The starting design is a 70-residue minibinder that lays its first and third helices against a LexA family protein from Neokomagataea.

Target sequence: MTSYKGDRTTGFASPAAEACEGPVDLIAVLDLTRPQRYPMRVTGQSLESRGVRDGDIVIVDTALPLQAGRLVIACLNETLTLATVTRDQKGWWLQAATPGVPPRQLSSQEEIMLWGIVDGLVRLDP

Starting binder: SEADELIDALQDLFKLRVKVYKLLRAGKKEEAKRVMEDFLEYLKKNYPGLSDESKKVVKDYYEDIKEMVQ

Backbone model:
């Protein structure tokens, strides 16, 4: 079972490792010694098709380059939201997780600028 | 919990990063500096219970954002 990419928990799926105690364990597990990596708490169920559940902590990396198919944080009308970025022959597109919102072609406009790529997930209580 | 408090503080720092970036793009460097300074008071008021290790992490993130302002 691998709820996130990254460390050696696969051979050590002990309850203590999954139930991180205090900030020291979280800092190490999520590599929060690099200040371009931000944890963000997920609320809601709109991303379950991507394997992201309510209550998960995603790690957003502000330094990673844009990659098609990735979850990103976007600022839409001054609200930060999780969204999927895609690419086709017309360019890059942003699909918000909110149902019914149509995909929007990315531009250089500041209102829809991408602010980071989701590069990790921690589930504290599977 | 203290882990939740650290996550909340770092989420607030992410929002600060976005706000400061937008101000700098608009040529409002003086306002960005003021927003940064006001945020220090916000941290002290809203997150007084962070451990010393968590405070060090929060400080490093803050300084990273501050470098954008110079």
């Amino acid at each position: 079972m691998t709820s996130y990419k990254g460390d050696r928990t696969t051979g050590f799926a002990s309850p203590a490792a999954e139930a991180c105690e205090g900030p020291v364990d979280l800092i190490a597990v999520l590599d929060l010694t690099r200040p371009q990596r931000y944890p963000m708490r997920v609320t809601g169920q709109s991303l379950e098709s991507r394997g992201v559940r309510d209550g998960d902590i995603v790690i957003v990396d502000t330094a990673l380059p844009l990659q098609a198919g990735r979850l990103v944080i976007a600022c839409l009308n001054e609200t930060l939201t999780l969204a999927t970025v895609t690419r086709d022959q017309k360019g890059w597109w942003l699909q918000a997780a909110t149902p019914g919102v149509p995909p929007r072609q990315l531009s250089s406009q500041e209102e829809i600028m991408l602010w980071g790529i989701v590069d990790g997930l921690v589930r504290l209580d599977p | 919990s203290e882990a939740d408090e650290l996550i909340d503080a770092l989420q607030d720092l992410f929002k600060l990063r976005v706000k400061v970036y937008k101000l700098l793009r608009a040529g409002k460097k003086e306002e960005a500096k003021r927003v940064m300074e006001d945020f220090l008071e916000y941290l002290k008021k809203n997150y007084p219970g962070l451990s010393d290790e968590s405070k060090k992490v929060v400080k490093d993130y803050y300084e990273d954002i501050k470098e954008m302002v110079q």

Helix 1 runs across the target's strands. Near its beginning, Asp4 and Asp8 form salt bridges with the target's Arg41. Further along, Phe14 sits among the target's Tyr38, Met40, Thr62, Ile73, Leu80 and Trp115. Helix 3 covers the target's helical Ile27 and, through Tyr61, the stretch from Leu32 to Tyr38. All structures and outcomes here come from computational prediction rather than measurement, so real binding may differ.

Q: What does Asp4Glu do in helix 1 of the binder?

A: It is predicted to be harmless, with no gain either. The salt bridge to the target's Arg41 gives way to a backbone hydrogen bond with the same residue. The starting design remains the running best.

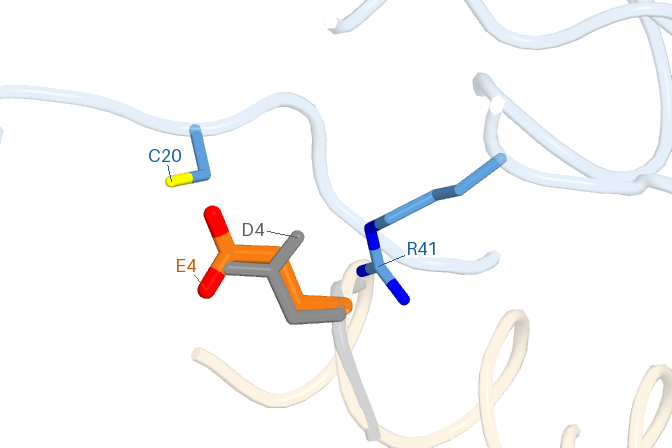
Asp4Glu near the target's Cys20 and Arg41, with the old side chain in gray, the new one in orange and target residues in blue. Each close-up shows one of several predicted models, with close polar atoms joined by dashes; the discussion ignores those that don't recur across predictions.

Q: How does Lys15Ile fare, further along that helix?

A: The prediction hardly moves. Lysine rests against the target's Leu80, while the shorter, branched isoleucine only grazes it. The extra hydrophobicity seems to find little use here, and lysine stays.

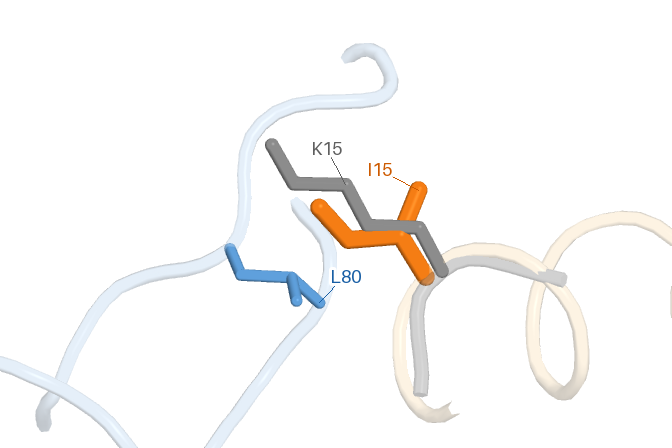
Lys15Ile beside the target's Leu80.

Q: What about Glu2Asp together with Asp64Ser?

A: The pair is predicted to be neutral and is set aside. Binder position 2 has no lasting contact with the target either way. In helix 3, serine leans on the target's Pro35 as aspartate did, suggesting that this contact needs no charge.

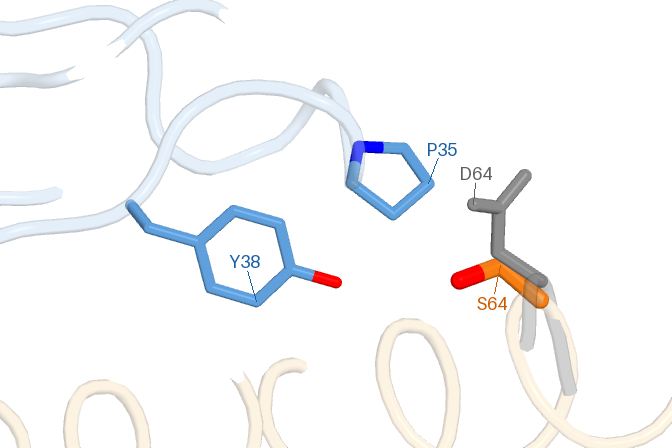
Asp64Ser with the target's Pro35 and Tyr38.

Q: What happens with Tyr61His in helix 3?

A: This mutation is predicted to stabilize the complex, and the mutant becomes the running best. Tyrosine touches the target's Leu32, Arg34, Pro35, Arg37 and Tyr38, hydrogen bonding to the backbone of both arginines. Histidine keeps only Pro35, Tyr38 and the bond to Arg37, while the binder's Val57 now reaches Leu32.

A smaller polar ring may let the helix settle more comfortably against this loop, though the contacts alone do not explain the gain.

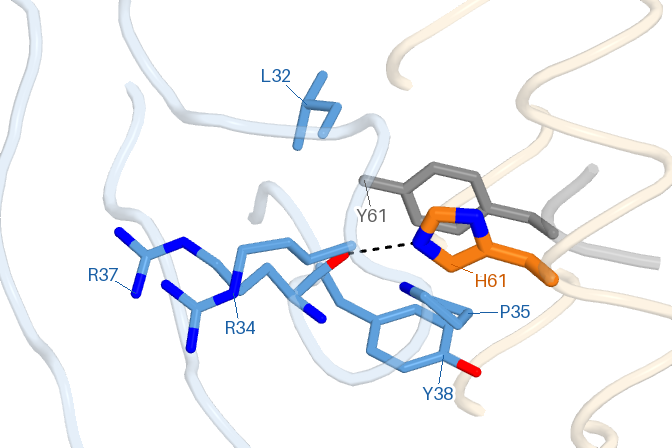
Tyr61His among the target's Leu32, Arg34, Pro35, Arg37 and Tyr38.

Q: With His61 in place, what does Asp4Glu do?

A: No real change is predicted. The longer glutamate gives up the salt bridge and just brushes the target's Arg41, so that bridge appears dispensable. Asp4 is retained.

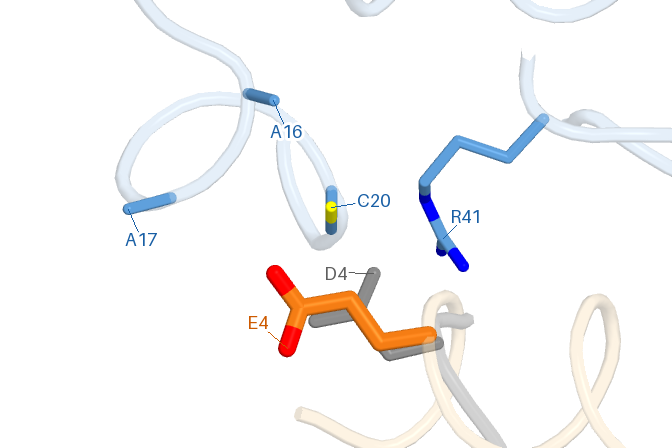
Asp4Glu with the target's Ala16, Ala17, Cys20 and Arg41.

Q: How does the binder respond to Ala3Phe plus Lys15Glu?

A: Together they are predicted to be harmless, and neither is kept. Phenylalanine reaches the target's Leu26, which alanine only skims, but the binder's Ile7 loses that same leucine. Glu15 largely lets go of the target's Leu80, and the binder's Val18 shifts onto it from the target's Cys75. Contacts seem to be traded more than added.

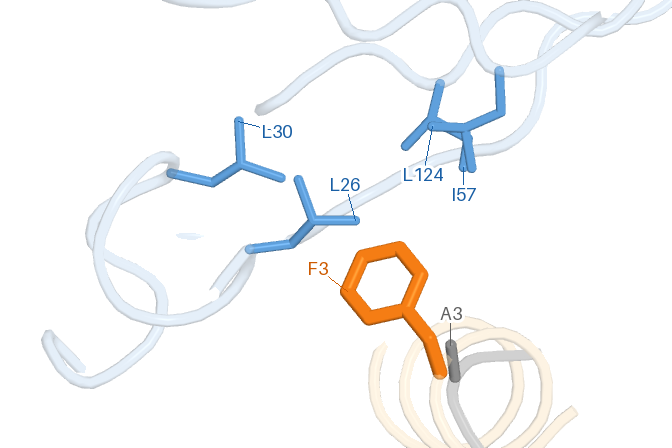
Ala3Phe with the target's Leu26, Leu30, Ile57 and Leu124.

Q: And Ala3Phe alone?

A: It too comes out level with the running best in the prediction. The ring again takes over the target's Leu26 from Ile7. The binder's Lys22 gains a salt bridge with the target's Glu78, while Val57 leaves the target's Ile27 and Leu32 for Thr33. These exchanges may cancel, and Ala3 stays.

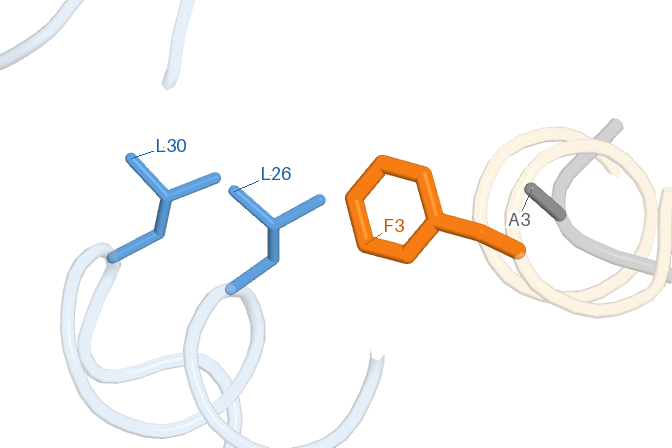
Ala3Phe next to the target's Leu26 and Leu30.

Q: What comes of combining Ile7Val and Gln11Phe in helix 1?

A: The combination is predicted to be helpful, and both mutations enter the running best alongside His61. Valine holds on to the target's Pro39 and Arg41 but gives up isoleucine's contacts with Leu26 and Ile57. Phenylalanine lies against the target's Met40, as glutamine did, without the hydrogen bond to the Arg41 backbone.

Aromatic rings pair well with methionine, and a smaller side chain one turn away could help the helix sit down. That is only an inference, since neither mutation is tested alone.

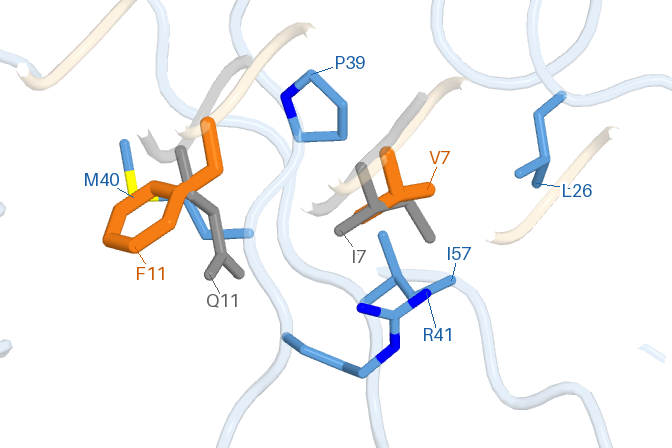
Ile7Val and Gln11Phe with the target's Leu26, Pro39, Met40, Arg41 and Ile57.

Q: Where do Phe14Val and His61Arg take the design?

A: They are predicted to destabilize the complex severely, so the running best stands. Valine still touches the target's Tyr38 and Leu80 but loses phenylalanine's contacts with Met40, Ile73 and Trp115. Arginine keeps histidine's partners and adds hydrogen bonds to the backbone of the target's Leu32 and Arg34. Nearby, the binder's Arg17 and Asp64 lose the target's Tyr38 and Pro35, respectively.

An underfilled hydrophobic pocket is a plausible cause, but this mutant cannot separate the two mutations.

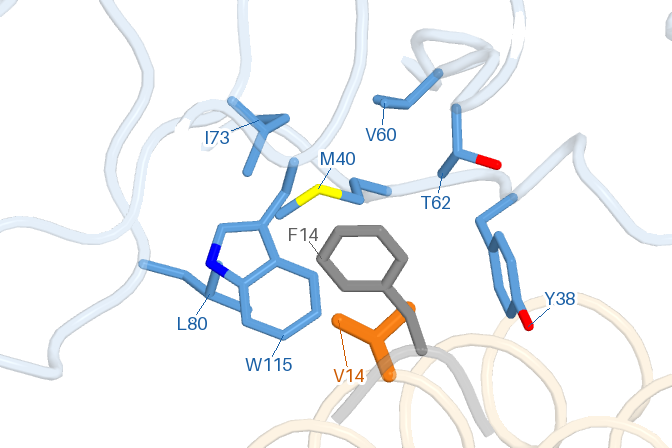
Phe14Val amid the target's Tyr38, Met40, Val60, Thr62, Ile73, Leu80 and Trp115.

Q: What is the effect of Arg17Lys with Val57Ile?

A: Predicted stability stays about where it was. In helix 1, lysine keeps arginine's contact with the target's Tyr38 and adds Thr62. In helix 3, isoleucine retains the target's Ile27 and Leu32 and extends to Thr33. Both swaps preserve the side chain's character, which may be why they matter so little, and neither is adopted.

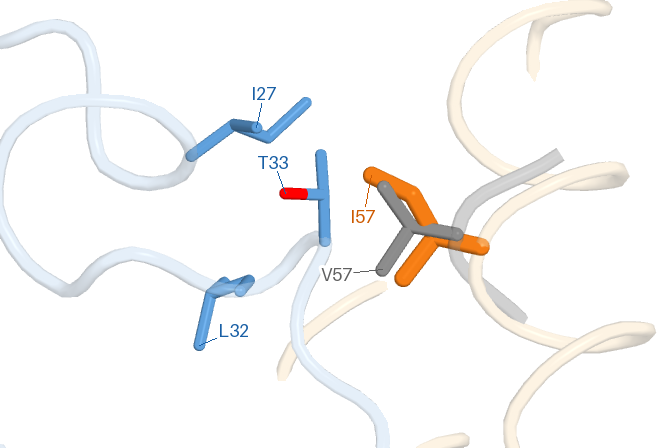
Val57Ile against the target's Ile27, Leu32 and Thr33.

Q: How does Asp4Glu behave alongside Val7 and Phe11?

A: Once again it is predicted to be harmless. Glutamate drops the salt bridge and scarcely meets the target's Arg41, while the binder's Val7 moves from that arginine to the target's Ile57. The longer acid offers no apparent advantage, so aspartate remains.

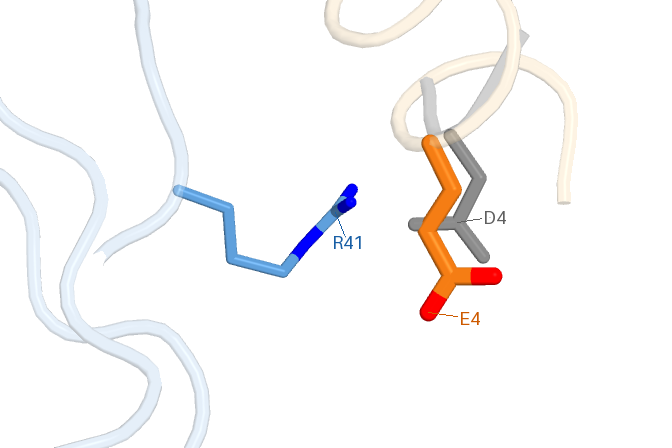
Asp4Glu and the target's Arg41.

Q: What if Ala3Phe is paired with Arg17Lys?

A: The pair is expected to neither stabilize nor destabilize the complex, and it is left behind. Phe3 now spreads over the target's Leu26, Leu30 and Leu124, and Lys17 touches Trp115 as well as Tyr38. The binder's Val57 loses the target's Leu32. A ring among leucines is a sensible chemical match, and the contacts do not show why it brings no benefit.

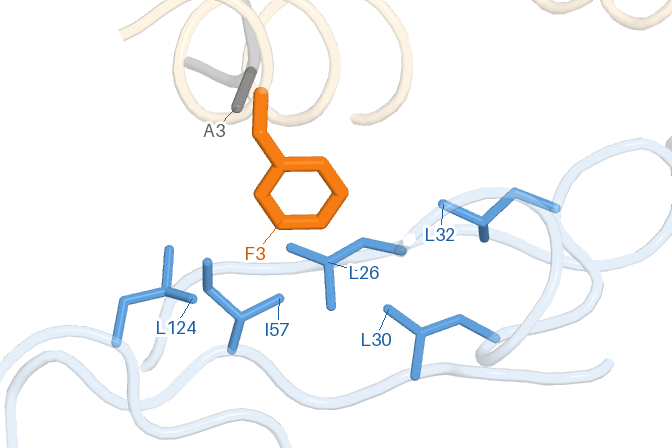
Ala3Phe with the target's Leu26, Leu30, Leu32, Ile57 and Leu124.

Q: How do the amides of Ala3Gln and His61Asn work out?

A: They are predicted to be harmless but no improvement, so Ala3 and His61 stay. Glutamine rests on the target's Leu26 and hydrogen bonds to the backbone of Val24. Asparagine still touches the target's Pro35 and Tyr38, replacing histidine's bond to the Arg37 backbone with bonds to Tyr38 and the Pro35 backbone. A compact polar side chain seems able to serve here without a ring.

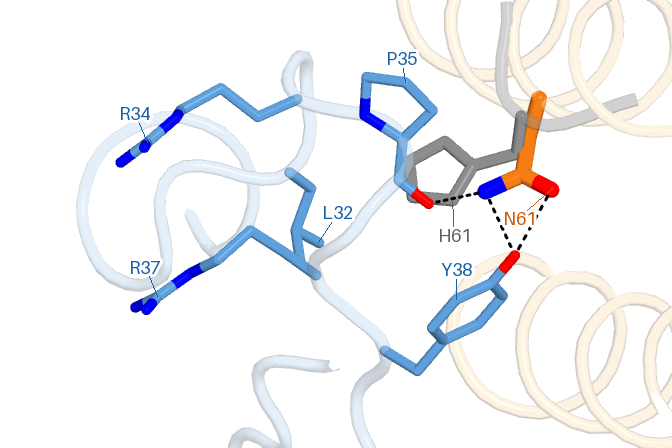
His61Asn with the target's Leu32, Arg34, Pro35, Arg37 and Tyr38.

Q: What do Leu10Met and Lys22Leu do to helix 1?

A: Their predicted effect is negligible, and the running best is unchanged. Methionine covers the target's Pro39 just as leucine does, one nonpolar chain standing in for another. Lys22 only grazes the target's Cys75, and a leucine there finds no consistent partner.

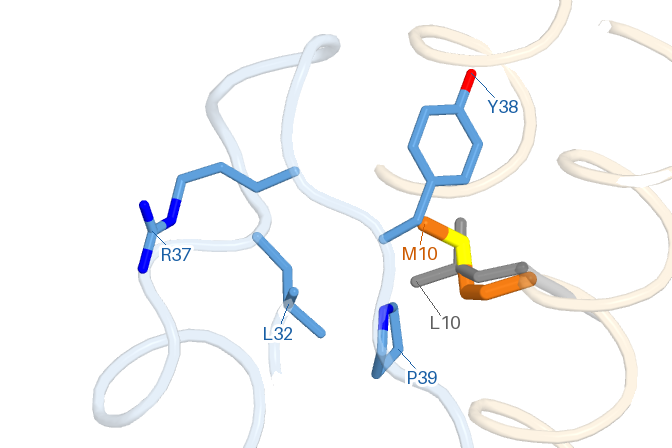
Leu10Met near the target's Leu32, Arg37, Tyr38 and Pro39.

Q: What does Arg17Lys do by itself?

A: The model predicts a neutral result. Lysine keeps the target's Tyr38 and adds Thr62, and the binder's Leu10 picks up the target's Leu32. Either long, basic side chain seems able to lie along the tyrosine, and arginine is retained.

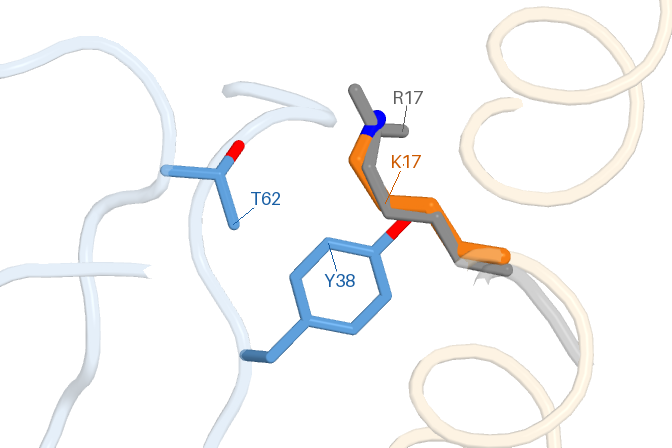
Arg17Lys beside the target's Tyr38 and Thr62.

Q: What about Ala3Gly and Leu6Ile, near the start of helix 1?

A: This mutant is predicted to match the running best and does not replace it. Glycine, like alanine, hardly reaches the target's Leu26. Isoleucine gives up leucine's contact with the target's Ile27 and only skims Leu32. The binder's Val7 and Leu10 gain the target's Ile57 and Leu32, respectively, perhaps making up the difference.

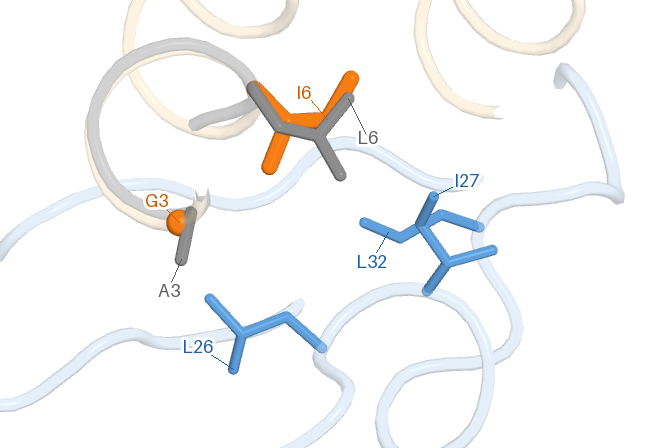
Leu6Ile and Ala3Gly with the target's Leu26, Ile27 and Leu32.

Q: How does the charge reversal Arg25Glu turn out?

A: It is predicted to be harmless, with nothing gained. This helix 1 arginine only brushes the target's Met113, and glutamate makes no persistent contact. The position is probably too peripheral for its charge to matter much, and Arg25 stays.

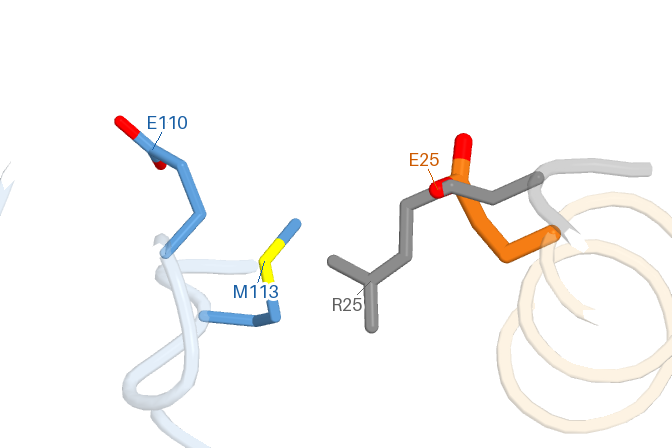
Arg25Glu near the target's Glu110 and Met113.

Q: What follows from Phe14Asp?

A: The mutation is predicted to be very harmful and is discarded. Aspartate touches the target's Tyr38 and Met40 but loses Ile73, Leu80 and Trp115. The disturbance spreads along helix 1, where Asp4 loses its salt bridge and Val7 leaves the target's Pro39 and Arg41.

Burying a charge among nonpolar groups is costly. Aspartate also shares valine's failure to reach Ile73 and Trp115, which suggests that this pocket needs bulk as well as hydrophobicity.

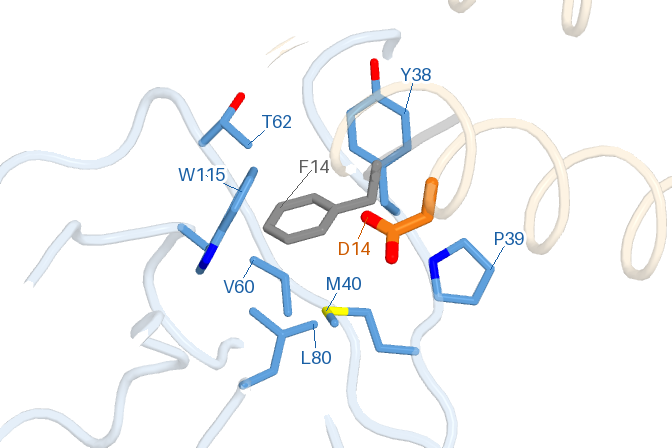
Phe14Asp among the target's Tyr38, Pro39, Met40, Val60, Thr62, Leu80 and Trp115.

The best design overall carries Ile7Val, Gln11Phe and Tyr61His. It is predicted to form a more stable complex than the starting design, and its interface is modelled with confidence.

Final binder: SEADELVDALFDLFKLRVKVYKLLRAGKKEEAKRVMEDFLEYLKKNYPGLSDESKKVVKDHYEDIKEMVQ

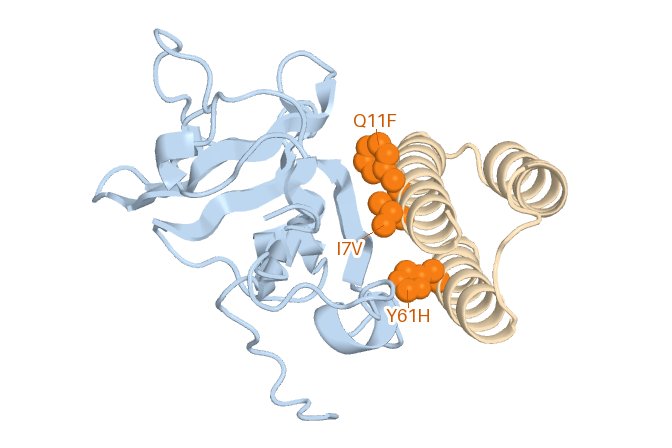
The final complex, with the target in pale blue, the binder in pale orange and the side chains that differ from the start as orange spheres.

So what does this target want? Above all, the predictions favor a large hydrophobic side chain at binder position 14, where phenylalanine fills the pocket lined by the target's Tyr38, Met40, Ile73, Leu80 and Trp115. They also favor Val7 and Phe11 as a pair over the target's strand from Pro39 to Arg41. At position 61 they prefer histidine to tyrosine: a compact hydrogen-bonding side chain seems to suit the target's Pro35 to Tyr38 stretch, and asparagine is tolerated in a double mutant.

Around this core, the modelled interface uses nonpolar side chains at binder positions 6, 10 and 57, and a long basic one at 17. The binder's Val18 and Tyr21 cover the target's Trp115, and Asp8 pairs with its Arg41, though none of these is tested by mutation.

The predictions argue against a small or charged residue at position 14, and leave arginine at 61 in doubt. They give no reason to add bulk at 3, lengthen the acid at 4, or change the charge at 15 or 25. On this surface, filling the central pocket appears to matter more than collecting contacts around its rim.